Minibinder design against a Mesotoga PfkB family carbohydrate kinase

The target was a PfkB family carbohydrate kinase from Mesotoga, possibly a single domain of it, and the binder was a helical protein of 94 residues.

Target sequence: MLRYVSIITPNEMEMAELAGYNLGNEDATAKLHKMGCEDVLLRRGNKGVFFSGRSKSLVVLAFKVRVIDSTAAGDVFSGAFACSLDRKLDLHDSLRYACAAAALSVTRRGAQKSVPRNEEIESLLGE

Starting binder: SKEARLDYIIASIYNSIEKGNNSKRELKDTILYYIQDVIDDPDGSSGRWTKKIKKKFIKKKGKKKYKKLKNELKKIIGDEDPEEAIEKFMKLIQ

Co-folded model of the target and the binder:
């Protein structure tokens, strides 16, 4: 069973608050690891995400979409990421799935925190 | 400096490879990610970490290969259709 209680998922402002200002992402991530965070998933909005874990680091690019309302993007990302790991997707595909879900959510008006339907997410991934 | 920003890109990608990011799909995404980072912040700092990783690469793979990497990276940044340069870069850095 995979667990997410030890993963921290900051955006860039939250990262600076936790690790300190004026650090590059790699130095800030290393500092968070030294403070006891096992896995760090930095969310960078339209640039995508950077993951740094115990045995693997990787990046996933954001999907290019027309943003209407980004309010719920973080919650949708987190829910979709958890769902994809429960489905035994590897880390890269899980992050892509979560990025696709978040991209769909920001193209819609209102702060809808529900994860889009799997069929919608898979359609974006296939493009 | 512009050269320091290229060193940052190479260091970041090389470090990612050493942490298991070796598939062509993942590596191509990593290249594009860090290039965009520098495009968005061309005057940003490279820091001590970058210099450390650069020295590690040169010790292991040689200065000549590092120069070839920088040349291919410049082509990727400056080219409207950089696919060939990306492929060459991926082969050189691994």
């Amino acid at each position: 069973m995979l667990r997410y209680v030890s993963i921290i998922t900051p955006n860039e402002m939250e990262m600076a608050e936790l690790a300190g200002y004026n650090l590059g992402n790699e130095d800030a991530t290393a500092k968070l690891h030294k403070m006891g965070c096992e896995d760090v998933l930095l969310r960078r909005g339209n640039k995508g995400v950077f993951f740094s874990g115990r045995s693997k680091s990787l990046v996933v690019l954001a999907f290019k979409v027309r943003v209407i309302d980004s309010t719920a993007a973080g919650d949708v990302f987190s829910g979709a990421f958890a769902c994809s790991l429960d489905r035994k997707l590897d880390l890269h595909d899980s992050l892509r799935y979560a990025c696709a879900a978040a991209a769909l959510s920001v193209t819609r008006r209102g702060a809808q925190k529900s994860v889009p339907r799997n069929e919608e997410i898979e359609s974006l991934l296939g493009e | 400096s512009k050269e320091a920003r290229l060193d940052y890109i190479i260091a970041s990608i090389y470090n990612s490879i050493e942490k298991g990011n070796n598939s062509k799909r993942e590596l191509k995404d990593t290249i594009l990610y860090y290039i965009q980072d520098v495009i968005d912040d061309p005057d940003g700092s490279s820091g001590r970490w970058t210099k450390k990783i650069k020295k590690k690469f040169i010790k292991k793979k040689g200065k000549k290969k590092y120069k070839k990497l920088k040349n291919e990276l410049k082509k990727i940044i400056g080219d409207e259709d950089p696919e060939e340069a990306i492929e060459k870069f991926m082969k050189l850095i691994q």

The site centred on target strands carrying R44, K47 and S57 to V60, flanked by loop residues K56 and L61 and helical residues E26, H92 and D93. All structures and outcomes were computed, not measured. Each candidate was compared with the parent sequence, meaning the best design up to that point. Edits always name binder residues.

1. Y34V replaced a helix 2 tyrosine that hydrogen-bonded to target E26. The candidate was predicted to bind much more weakly and could not be placed reliably on the target. Valine probably lacked the reach of the ring and its hydroxyl, and it also suits helices poorly.

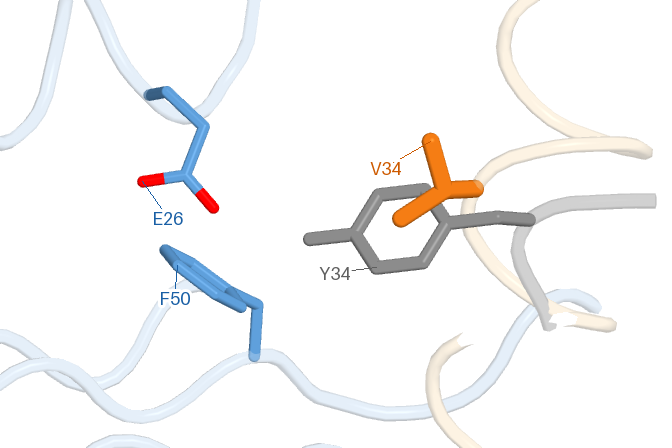
Y34V near target E26 and F50, with the old side chain gray, the new one orange and target residues blue. Throughout, dashed lines are the polar contacts of just the one model drawn; a bond that most other predictions lack is treated as absent in the text.

2. Y8R+Y34F changed tyrosines on either helix facing target E26: Y8 packed against it from helix 1, and Y34 hydrogen-bonded to it. Predicted binding was weaker, and the pose was uncertain. Phenylalanine cannot donate that bond, but its effect could not be separated from the arginine's.

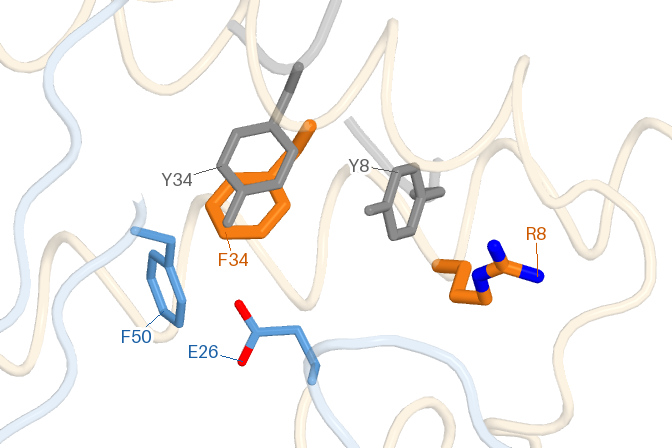
Y34F and Y8R near target E26 and F50.

3. S16L+E26H+D29L altered binder S16, which grazed target S57; binder E26, which formed a salt bridge with target K56 and lay against H92; and binder D29, which rested on target L61. The candidate was expected to bind far more weakly. With no dependable model, added bulk and lost negative charge both remained possible causes.

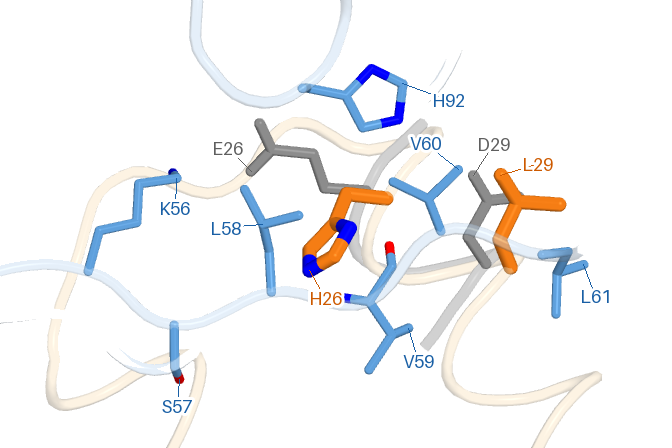
E26H and D29L, laid onto the earlier pose, beside target K56 to L61 and H92.

4. In K19G+R25Y+D40L, binder K19 had hydrogen-bonded to target S52 and the G53 backbone and packed on S57. Binder R25 had engaged target H92 and D93, and binder D40 had paired with target K47. Binding was predicted to be much weaker, without a settled pose. Removing so many polar contacts together may have been too costly.

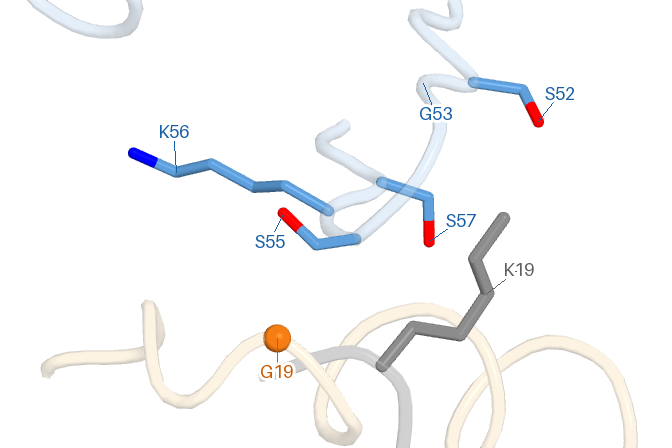
K19G beside target S52, G53 and S55 to S57.

5. S16A removed the hydroxyl from a helix 1 serine that only brushed target S57. Predicted binding was essentially unchanged. The alanine lightly touched target E26, and binder Y33 gained a hydrogen bond to target N25, while some contacts with target G53, H92 and L61 lapsed. The hydroxyl apparently contributed little here.

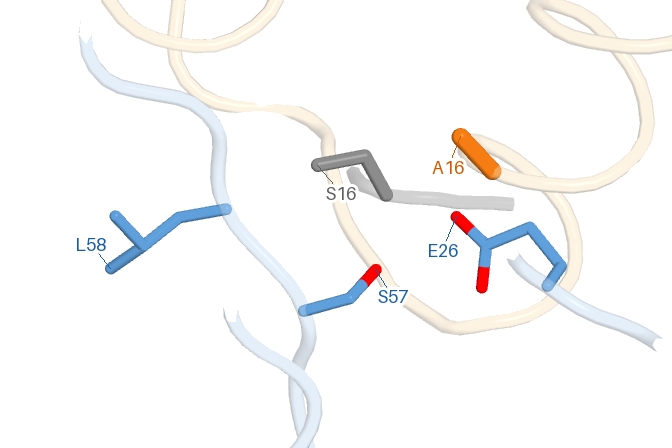
S16A near target E26, S57 and L58.

6. S12N+D37A changed a helix 1 serine at the fringe of target E26 and a helix 2 aspartate salt-bridged to target R44 and K47. The prediction was for far weaker binding, with no trustworthy placement. Losing the acid opposite this basic patch was a plausible cause, although the larger asparagine could also have interfered.

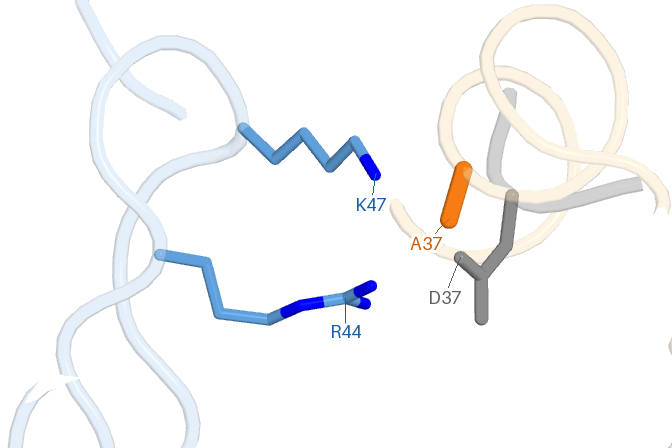
D37A facing target R44 and K47.

7. Y33F edited a helix 2 tyrosine that hydrogen-bonded to target R44 and packed against R44, V59 and L61. The candidate was predicted to bind more weakly, and its pose was unresolved. Since only the hydroxyl had gone, the bond to the arginine probably mattered.

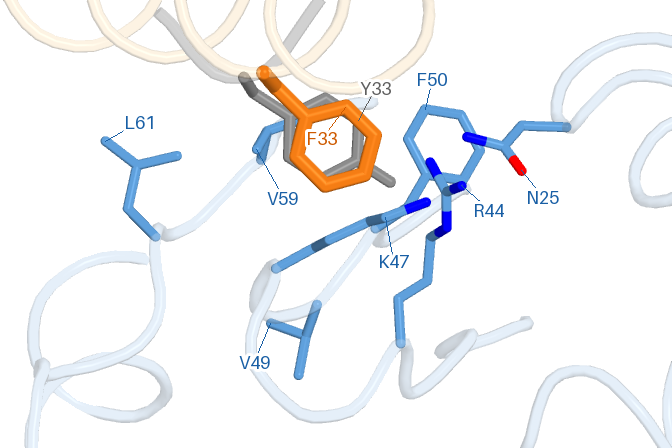
Y33F among target residues including R44, V59 and L61.

8. S16T+K19H changed helix 1 where the serine skimmed target S57 and the lysine reached target S52, G53 and S57. Modelled binding stayed about level. Both new side chains packed on target S57, and H19 also met target K56 through packing and a backbone hydrogen bond. Binder N22 bonded to the target S57 backbone, and binder W49 touched target D27. These contacts may have offset the lysine's lost bonds.

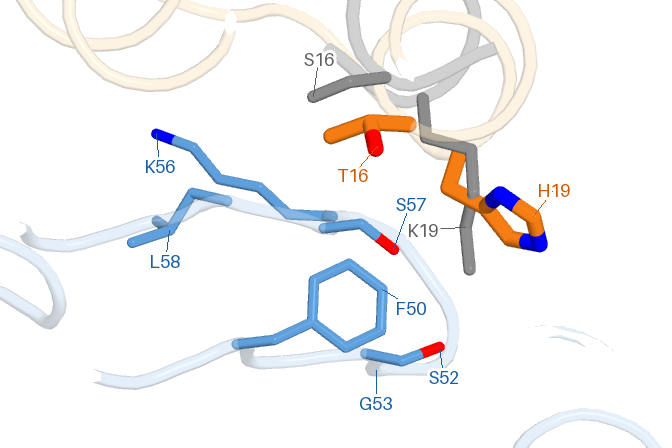
K19H and S16T beside target S52, G53, K56 and S57.

9. K19M+Y33W replaced the same lysine and the tyrosine lying against target R44, V59 and L61. This candidate was expected to bind more weakly and gave no reliable complex. Neither replacement could reproduce the original polar tip, which may explain the loss, though neither was tested alone.

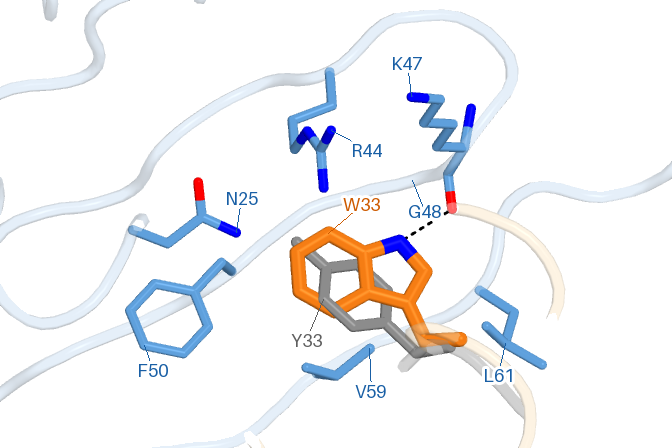
Y33W near target R44, K47, V59 and L61.

10. Y8A+R25K+E26S shortened residues that contacted target E26 (binder Y8), H92 and D93 (binder R25), and K56 and H92 (binder E26). It was predicted to bind about as tightly as the parent sequence. A8 and K25 made no lasting contact, and S26 just reached target L58. Binder S12, K19 and Y33 gained packing on target E26, K56 and K47 respectively, while K19 lost its bond to target S52. The original side chains therefore seemed dispensable, at least in this combination.

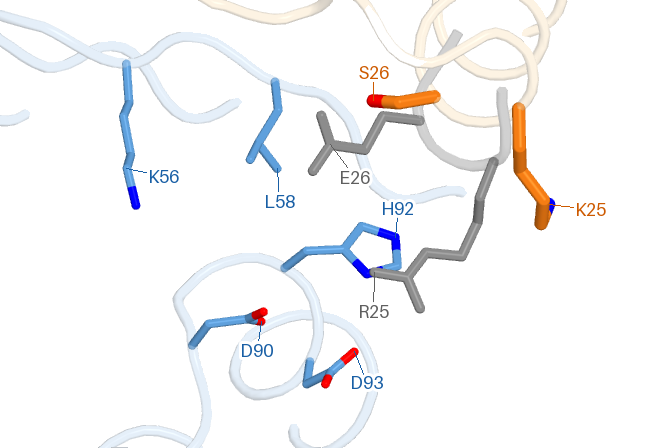
R25K and E26S near target K56, L58, H92 and D93.

11. E26D+D29E+Y33F edited helix 2 residues touching target K56 and H92, L61, and R44, V59 and L61, respectively. Much weaker binding was predicted, with the pose in doubt. The drop exceeded that for Y33F alone, suggesting that the lengths of the acids mattered even with charge preserved.

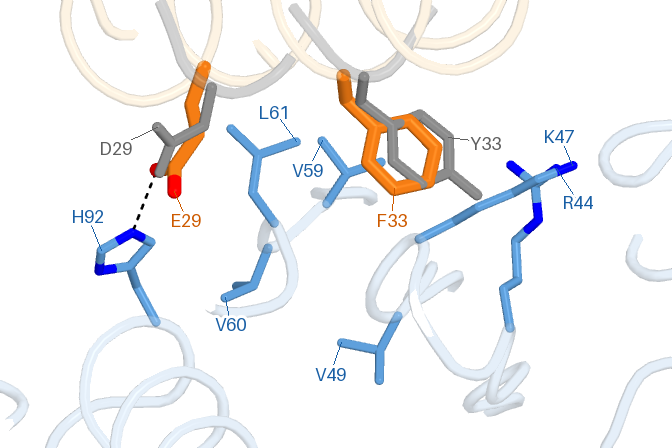
Y33F and D29E near target R44, V59, L61 and H92.

12. Y8R, on its own, replaced the ring packed against target E26. The candidate was predicted to bind more weakly and lacked a credible pose, despite offering a positive charge near an acid. Because alanine was tolerated in candidate 10, the arginine itself may have been the problem. This edit could also have accounted for candidate 2.

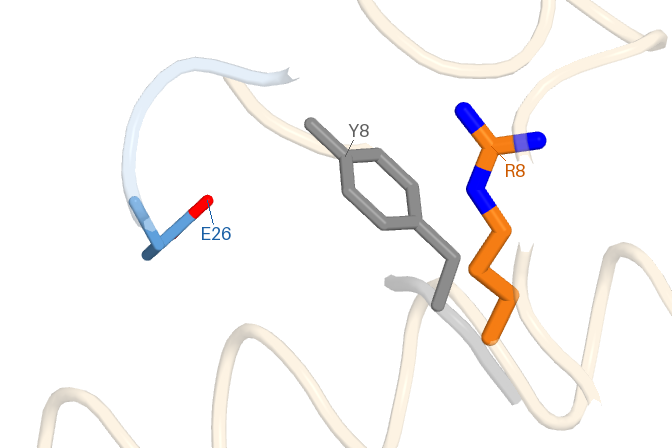
Y8R beside target E26.

13. R25W+E26Y put aromatic rings where the binder had formed salt bridges with target D93 and K56 and packed on H92. Computed binding was far weaker, and no pose was convincing. Given that lysine and serine were tolerated here, bulk seemed a likelier cause than the lost salt bridges.

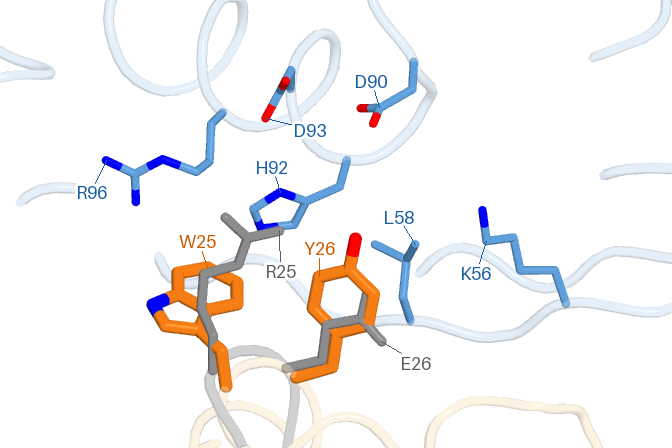
E26Y and R25W near target K56, D90, H92 and D93.

14. N21G+T30S changed an asparagine in the loop between helices 1 and 2, loosely touching target K56 to L58, and a helix 2 threonine grazing target V59. The candidate was predicted to bind much more tightly and became the parent sequence. The G21 backbone hydrogen-bonded to target K56, while S30 still only grazed V59. Binder S16 and N22 bonded to the target S57 backbone and binder K19 packed on target K56, although some helix 2 packing on target L61 and R44 was lost. Glycine's flexibility may have let the loop settle against the strand, but T30S could have contributed.

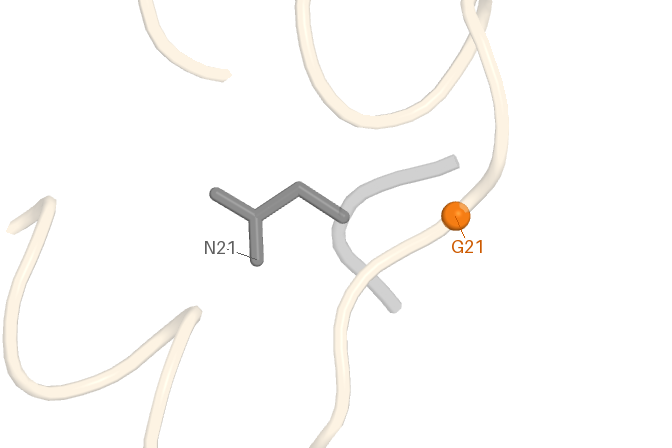
N21G, with the old binder laid onto the new pose and no target residue close enough to draw.

15. S16A was made again, now removing a serine that hydrogen-bonded to target S57, including its backbone. This time the predicted binding was weaker. Alanine made only glancing contact with S57. Binder K19 gained a bond to that residue, but packing on target L58 and G48 was lost. Unlike in candidate 5, the hydroxyl had bonds to lose, which probably explained the difference.

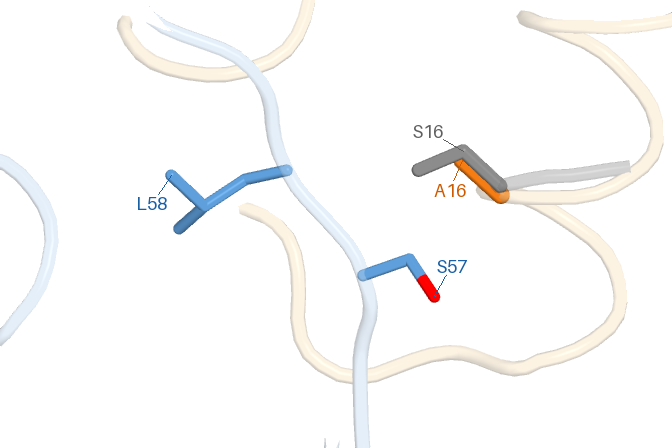
S16A near target S57 and L58.

16. S16A+N22L+D40L combined that edit with changes to a loop asparagine bonded to the target S57 backbone and an aspartate by then only brushing target K47. It was predicted to bind more tightly and was carried forward as the parent sequence. A16 packed on target S57, binder K19 hydrogen-bonded to it, L22 lightly touched target K56 to L58, and L40 had no stable contact. As S16A alone had been unfavorable, one or both leucines presumably compensated, though the contacts did not show how.

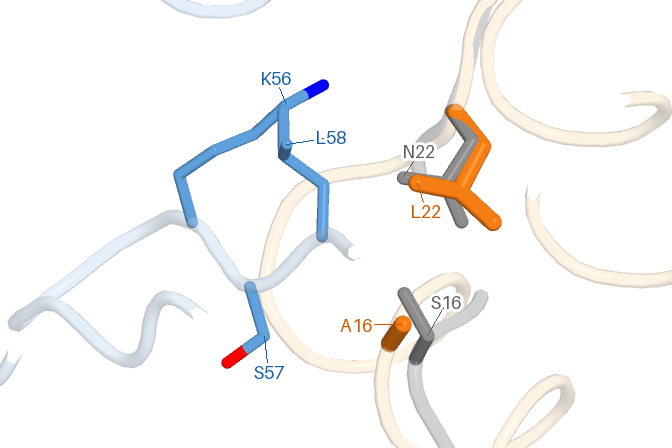
N22L and S16A alongside target K56, S57 and L58.

17. S23D changed a loop serine with no persistent target contact. Tighter binding was again predicted, and the edit was kept. The aspartate had no persistent contact either, so the interface did not explain the gain. It may have stabilized the start of helix 2.

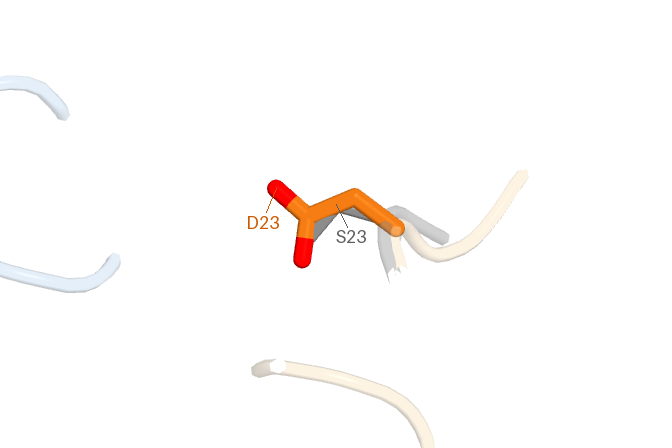
S23D, with no target residue close enough to draw.

Candidate 17 was the best overall. It carried S16A+N21G+N22L+S23D+T30S+D40L and was predicted to bind far more tightly than the starting binder, with a confidently modelled interface.

Final binder: SKEARLDYIIASIYNAIEKGGLDKRELKDSILYYIQDVILDPDGSSGRWTKKIKKKFIKKKGKKKYKKLKNELKKIIGDEDPEEAIEKFMKLIQ

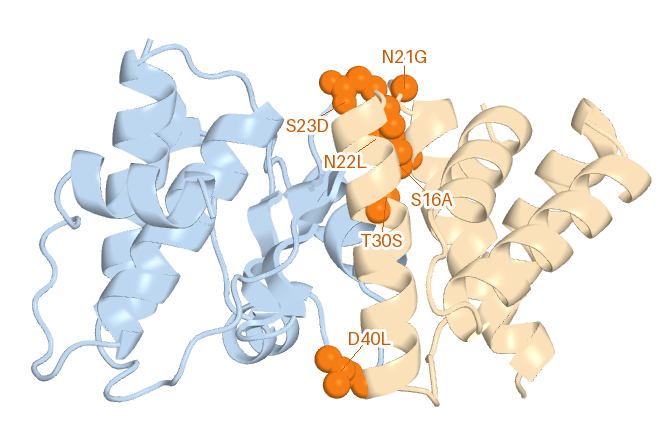
The final complex, with the target pale blue, the binder pale orange and side chains that differ from the start as orange spheres.

The predictions favored tyrosines at binder positions 33 and 34, the best-supported side chains. In the final model, Y33 hydrogen-bonded to target R44 and covered G48 and V59 to L61, while Y34 packed on target V59. Nearby, an acid at binder 37 suited target R44.

Along target S52 to S57, the predictions favored a small residue at binder 16, a hydrogen-bonding side chain such as lysine at 19, and glycine at 21, introduced alongside serine at 30. Aspartate at 23 helped without steady contact. Binder R25 paired with target D90 and D93, and binder E26 with target K56, though lysine and serine were tolerated there in combination.

The predictions disfavored Y34V, Y33F and Y8R individually. Large rings at binder 25 and 26, and loss of the acid at 37, appeared only in unfavorable combinations, so the case for avoiding them was less direct.